Biochemist: The target is an (S)-ureidoglycine aminohydrolase cupin domain-containing protein from Pseudomonadota.

Target sequence: MSARYVKPLSTDGVLAGVAGGTPQEILLSGSGSTVTWPFLSAANGSVSCGIWESAPFSKFKTHPDEMEFCYVIEGTVKLTDKAGNCSTFQAGDAFIVEPGFDGIWESVTAVRKYFVIAKCEPAA

Starting antibody Fv: VH: QVQLVQSGAEVKKPGSSVKVSCKASGYSFTYAVTHWVRQAPGQGLEWIGYIFPLKGRLEYNQKFKDKATITADESTNTAYMELSSLRSEDTAVYYCARLDERSSYWGQGTLVTVSS VL: DIQMTQSPSTLSASVGDRVTITCSASSSVYDLHWYQQKPGKAPKLLIYTVWFLGSGVPARFSGSGSGTEFTLTISSLQPDDFATYYCHQSGSKPSTFGQGTKVEVK

Modelled complex:
Amino acid sequence: MSARYVKPLSTDGVLAGVAGGTPQEILLSGSGSTVTWPFLSAANGSVSCGIWESAPFSKFKTHPDEMEFCYVIEGTVKLTDKAGNCSTFQAGDAFIVEPGFDGIWESVTAVRKYFVIAKCEPAA
Amino acid sequence: QVQLVQSGAEVKKPGSSVKVSCKASGYSFTYAVTHWVRQAPGQGLEWIGYIFPLKGRLEYNQKFKDKATITADESTNTAYMELSSLRSEDTAVYYCARLDERSSYWGQGTLVTVSS
Amino acid sequence: DIQMTQSPSTLSASVGDRVTITCSASSSVYDLHWYQQKPGKAPKLLIYTVWFLGSGVPARFSGSGSGTEFTLTISSLQPDDFATYYCHQSGSKPSTFGQGTKVEVK
């Protein structure tokens, strides 16, 4: 039993995650199928937090008014910006996608991550 | 502050055309997907198509491929949809919308009435 | 095309009632959303990806389901909730909406 106001981020003892997908407009390769375990939705939906999984796939990733924190639990993620700069992250790595990012998300392998997504002021 | 403001209502005769505009503000129009959706009187919502200016993607619901033409002007942050060969069954409210993975923003709608 | 069928088409309810609306898809859908629409207004996103509240949406709204069967629940209906509700799938082209469920005062 977890303490009040403190929740572990774990899929142990949790029902199957919520199956989701990727809008066709932004899908580049792979099926875009995902599974999400939502652990927090706060500020009337402006902040969300949980665990996310995908099979190998890629999509356009544009965040005009959102920030995203990611911690990679398993797998390899590659982010490529519009100038072609690549950043690769593996299990144990954390990174932030700032508002205004324009590029490609690639789950190079099956990926599992912790995430926090928050609405922000649009990039200038 | 995200806003989509559409052009005003139109009354058109059968066989004519109409071009509806959708001006975006408060966000990077180029980086977002803009959709068009219609709603005939007393009916539900029907997806027409989208334009994604940044990646040059443009797709139509096959039902509307010969009816609608979607374009965008990035310099004015404005999406357009032109309806051709208007018929009475094209009478509807036409919405533009920014539909993200986790949010949506809609224009106020443009009533297009096709009557003799 | 994936057909989205809502039930009921019309629902009469009182303030404080628990309201449940269902959406059935003709084949499995992955990316299901719920919208609220009031007369003369554009739709407003309530629930995205089956479960998640849209920005500014009160906690009395919730979504559930998977595969072909989905549910929108309003735990305690408020005066502001009398409206028409649509489910929407965006994972398969063409994206499609349910026919709508009108929630009206009893």

Structural biologist: All structures and binding effects here are computed estimates, untested by experiment.

Biochemist: Numbering sequentially along each chain, with H: and L: marking the antibody and target residues unprefixed, what does H:Y50N do? H:Tyr50, in CDR-H2, rests against Glu25.

Structural biologist: Predicted binding is much weaker, and no reliable pose emerges. Asparagine is probably too small to replace the ring's packing against that target helix.

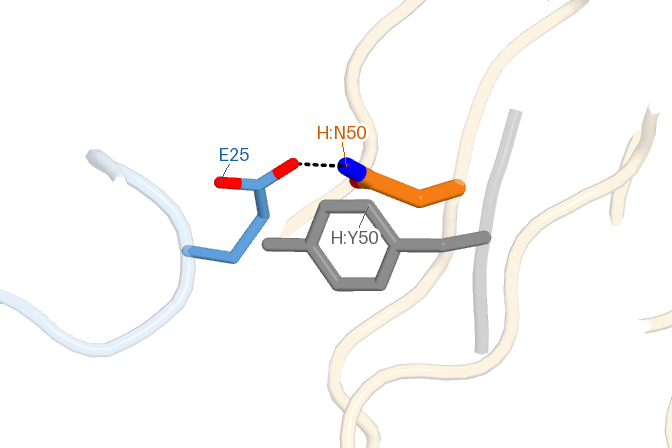
H:Y50N near Glu25, with the old side chain gray, the new one orange and target residues blue. Only one of the repeated predictions is pictured each time, with dashes for its possible hydrogen bonds; the text counts only contacts that most of the models share.

Biochemist: And H:R57F, in the same loop? The arginine hydrogen-bonds to the backbone of Gln24, Glu25 and Leu27.

Structural biologist: That design ranks worse, with an uncertain placement. Phenylalanine's ring cannot donate those hydrogen bonds, which likely explains the loss.

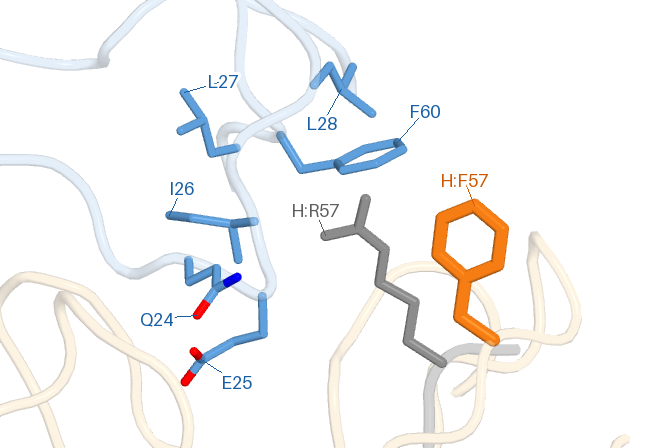
H:R57F with target Gln24 through Leu28 and Phe60.

Biochemist: In CDR-L3, L:Ser92 only grazes Gln24. What about L:S92D?

Structural biologist: It is expected to enhance affinity, and this becomes the parent sequence. The aspartate makes no lasting target contact, but H:His35 gains a hydrogen bond to Glu25, so the benefit may be indirect.

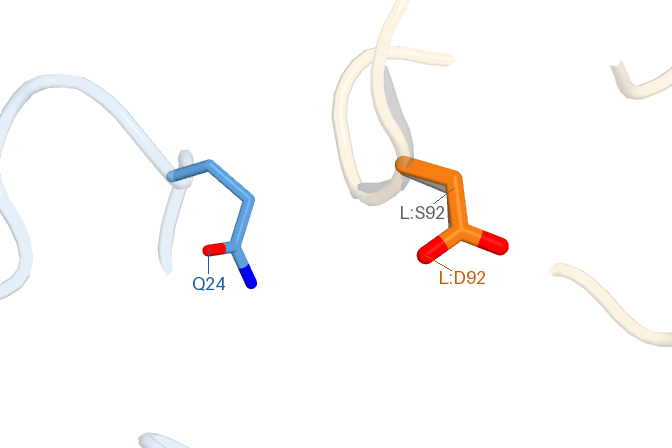
L:S92D beside target Gln24.

Biochemist: H:Y27E replaces a CDR-H1 tyrosine that lies against Pro64. How does it fare?

Structural biologist: It ranks far worse, with no dependable pose. Aromatic rings stack well on proline, and a charged glutamate is presumably a poor stand-in.

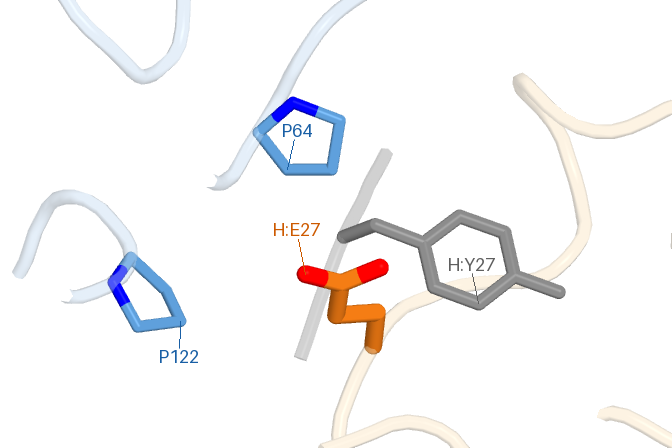
H:Y27E with target Pro64 and Pro122.

Biochemist: What about L:W51Y in CDR-L2, where the tryptophan touches Val18?

Structural biologist: Predicted binding is essentially unchanged, and the parent sequence keeps tryptophan. Tyrosine also meets Val18, so either ring seems adequate for this hydrophobic contact.

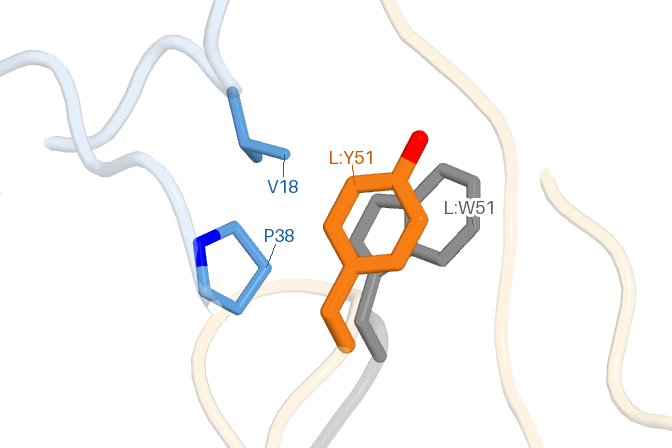
L:W51Y with target Val18 and Pro38.

Biochemist: Suppose H:Y27Q comes with H:Y105Q. The first tyrosine contacts Pro64, and the second, in CDR-H3, hydrogen-bonds to Asp65.

Structural biologist: The pair is expected to reduce affinity sharply, and no clear binding mode remains. Removing two rings from adjacent target residues may undermine that patch, though I cannot apportion the blame.

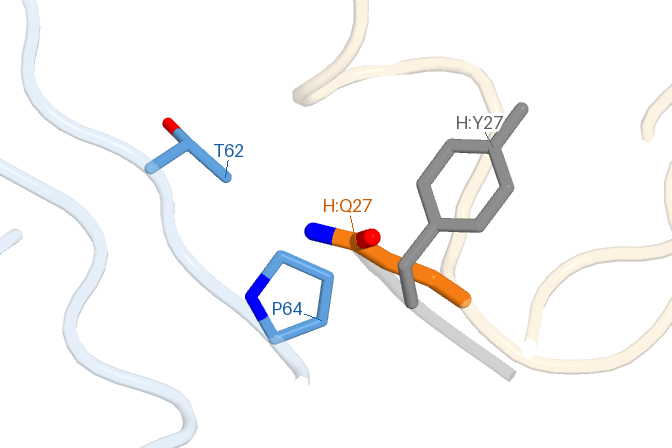
H:Y27Q with target Thr62 and Pro64.

Biochemist: And H:G26Q together with L:W51Y? The CDR-H1 glycine brushes Pro64, while the tryptophan sits on Val18.

Structural biologist: Predicted binding is weaker. The glutamine finds no stable partner, and the tyrosine retains Val18. Since L:W51Y alone is neutral, H:G26Q is the likelier cause, perhaps because the loop needs glycine's flexibility.

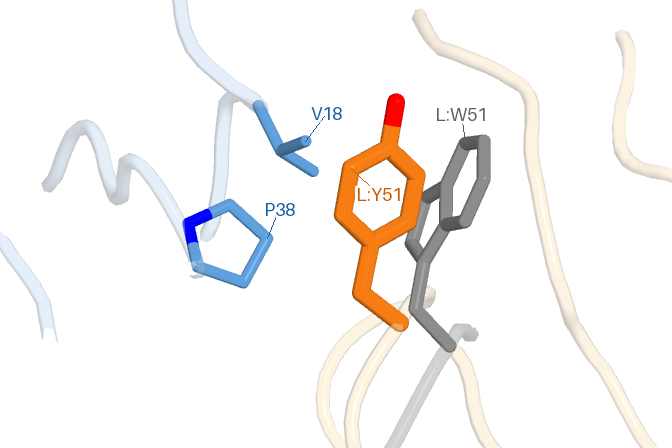
L:W51Y in the paired design, with target Val18 and Pro38.

Biochemist: L:Leu53, in CDR-L2, has only a marginal contact with Gly45. What does L:L53G do?

Structural biologist: It ranks about the same and is not carried forward. Glycine keeps that faint contact, suggesting that the leucine side chain adds little. H:Arg102 loses a hydrogen bond to His63 without evident cost.

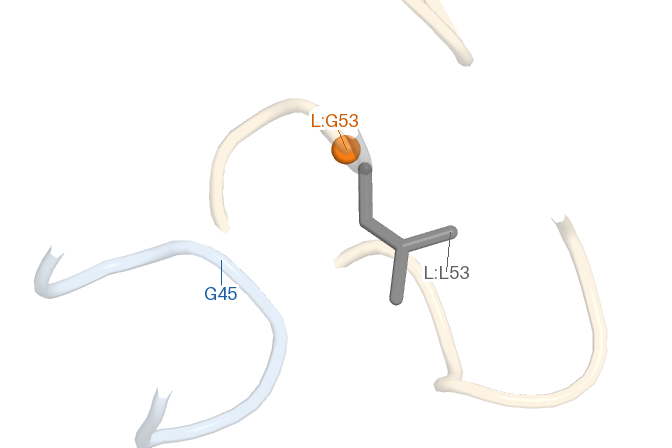
L:L53G beside target Gly45.

Biochemist: How about H:R98V? This CDR-H3 arginine hydrogen-bonds to Thr62 and leans on Pro64.

Structural biologist: It is expected to hurt badly, and the complex cannot be modeled with confidence. Valine lacks both the reach and the polar group, so it probably forfeits those contacts.

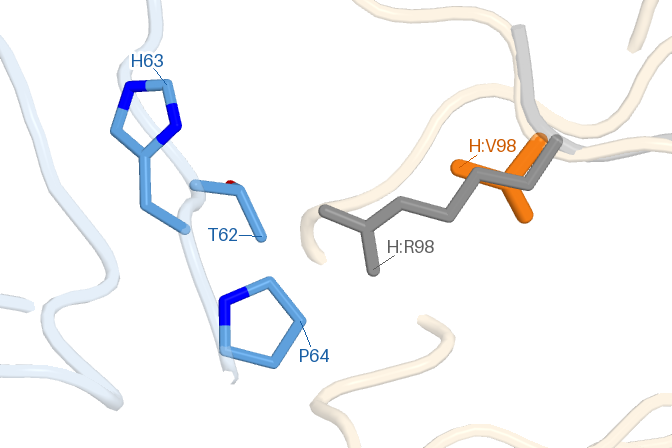
H:R98V with target Thr62, His63 and Pro64.

Biochemist: In CDR-H1, H:Tyr31 packs against Lys82 and Asp102. What happens with H:Y31E?

Structural biologist: Predicted binding is greatly reduced, with no trustworthy pose. Glutamate could in principle pair with Lys82, but lost ring packing and repulsion from Asp102 may outweigh that.

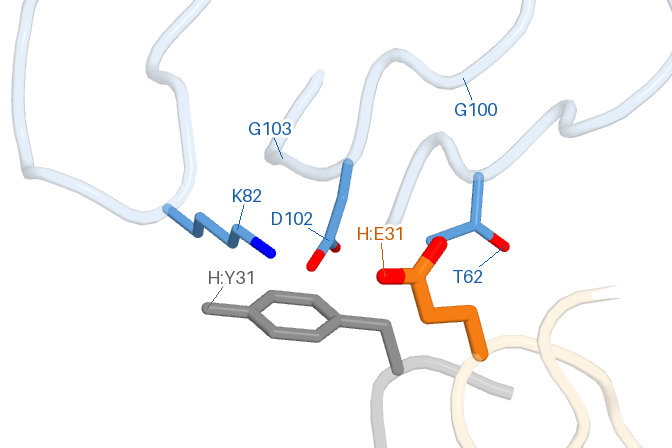
H:Y31E with target Thr62, Lys82 and Asp102.

Biochemist: L:F52Y adds a hydroxyl to the CDR-L2 ring that contacts Thr36 and Pro38. What follows?

Structural biologist: The design ranks worse. Tyrosine keeps Thr36 but loses Pro38, possibly because accommodating the hydroxyl shifts the ring along this target strand.

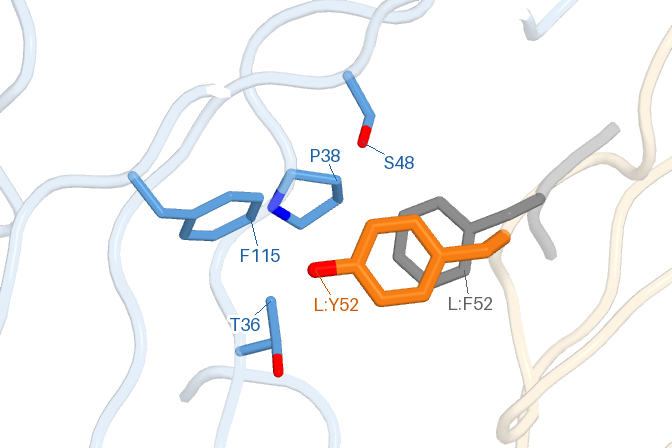
L:F52Y with target Thr36, Pro38, Ser48 and Phe115.

Biochemist: Back at H:Tyr31, against Lys82 and Asp102, what does H:Y31L give?

Structural biologist: Weaker predicted binding. Leucine contacts Thr62, Pro64, Gly100 and Asp102, and its backbone hydrogen-bonds to Thr62, but Lys82 drops out. Elsewhere, H:Arg102 loses its bond to His63, and L:Tyr30 leaves Ala19. Taken with the glutamate result, this suggests that the aromatic ring fits best, even though leucine finds new neighbors.

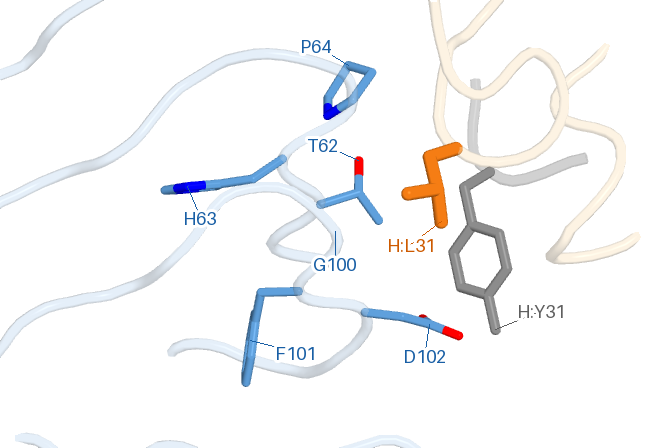
H:Y31L near target Thr62, Pro64, Gly100 and Asp102, with the old binder superimposed on the new pose.

Biochemist: What of H:Y27V with L:S55L? The tyrosine covers Pro64, and the CDR-L2 serine hydrogen-bonds to Ser46.

Structural biologist: Together they rank far worse and yield no convincing pose. That fits the other designs lacking H:Tyr27, but leucine also removes a hydrogen-bonding hydroxyl, so either substitution could contribute.

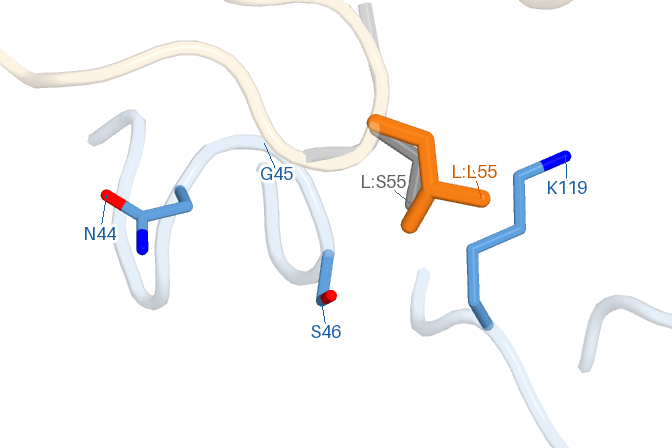
L:S55L with target Asn44, Gly45, Ser46 and Lys119.

Biochemist: In CDR-L1, L:Tyr30 lies over Ala19 and Gly20. How does L:Y30K compare?

Structural biologist: Predicted binding is much stronger, and the substitution joins the parent sequence. L:Lys30 forms a backbone-to-backbone hydrogen bond with Gly21, L:Asp31 gains packing against Gly20, and L:Trp51 trades Val18 for Ser41. No salt bridge appears for the lysine, so shedding the bulky ring may simply let the loop settle closer to this glycine-rich stretch.

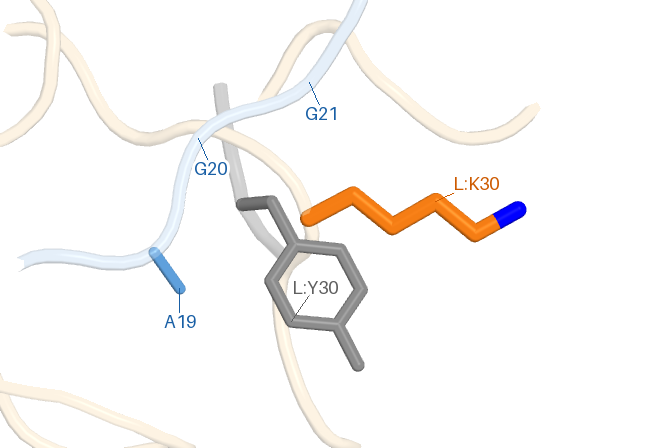
L:Y30K with target Ala19, Gly20 and Gly21.

Biochemist: And L:S90D with L:G91V, in CDR-L3? The serine just skims Pro23, and the glycine Gln24.

Structural biologist: The pair is expected to help, and both enter the parent sequence. L:Val91 packs against Gly21 and Thr22, while L:Asp90 only brushes Pro23 and Glu25, and H:Glu101 loses its Pro23 contact. Valine plausibly fills an empty space, but neither substitution is assessed alone.

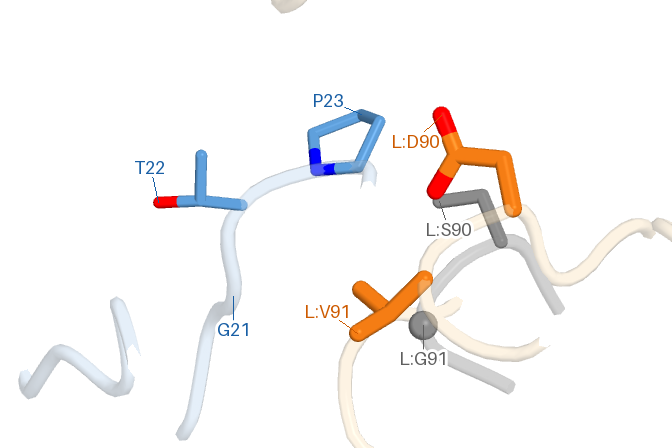
L:G91V and L:S90D with target Gly21, Thr22 and Pro23.

Biochemist: What does H:Y105P do to the design, given that tyrosine's hydrogen bond to Asp65?

Structural biologist: It is expected to reduce affinity, so tyrosine stays. Proline holds no consistent target contact. H:Arg98 loses its packing against Pro64, and H:Glu101 against Ile26 and Lys59, although H:Tyr27 gains packing against Pro64 and H:Arg102 against Glu66. Besides removing the hydrogen bond, proline probably distorts CDR-H3.

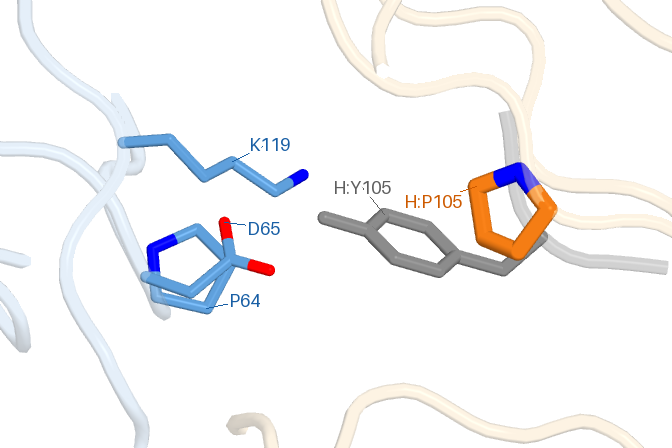
H:Y105P with target Pro64, Asp65 and Lys119.

Biochemist: Which design ranks best overall?

Structural biologist: The one carrying L:Y30K, L:S90D, L:G91V and L:S92D, with the heavy chain unchanged. Its predicted binding is far stronger than the starting design's, and its interface is modeled with confidence.

Its sequence: VH: QVQLVQSGAEVKKPGSSVKVSCKASGYSFTYAVTHWVRQAPGQGLEWIGYIFPLKGRLEYNQKFKDKATITADESTNTAYMELSSLRSEDTAVYYCARLDERSSYWGQGTLVTVSS VL: DIQMTQSPSTLSASVGDRVTITCSASSSVKDLHWYQQKPGKAPKLLIYTVWFLGSGVPARFSGSGSGTEFTLTISSLQPDDFATYYCHQDVDKPSTFGQGTKVEVK

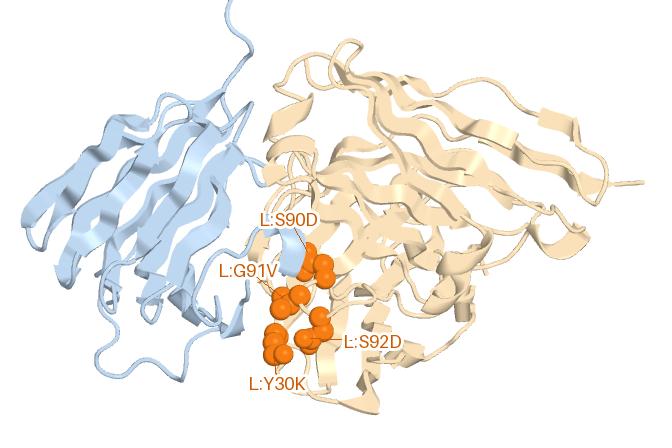
The whole final complex, with the target pale blue, the binder pale orange and side chains that differ from the start as orange spheres.

Biochemist: So what does this target want from a binder?

Structural biologist: On the heavy chain, the predictions favor tyrosines and arginines: H:Tyr50 against Glu25, H:Tyr31 against Lys82 and Asp102, H:Tyr27 near Pro64 and H:Tyr105 bonding to Asp65, with H:Arg57 reaching the backbone around Glu25 and H:Arg98 reaching Thr62. Modeled salt bridges join H:Glu101 to Lys59, H:Arg102 to Glu66 and L:Lys93 to Glu25, though no substitution probes them.

On the light chain, they favor L:Phe52 against Thr36 and Pro38, and accept tryptophan or tyrosine just before it. Along Gly20 to Thr22 they prefer a close fit, with flexible L:Lys30 bonding through its backbone and compact L:Val91 accompanied by L:Asp90. Nearby, L:Asp92 is favored despite lacking a direct partner.

They disfavor trading those heavy-chain tyrosines for smaller or acidic residues, swapping H:Arg57 or H:Arg98 for hydrophobic ones, adding a hydroxyl to L:Phe52 and, probably, replacing H:Gly26.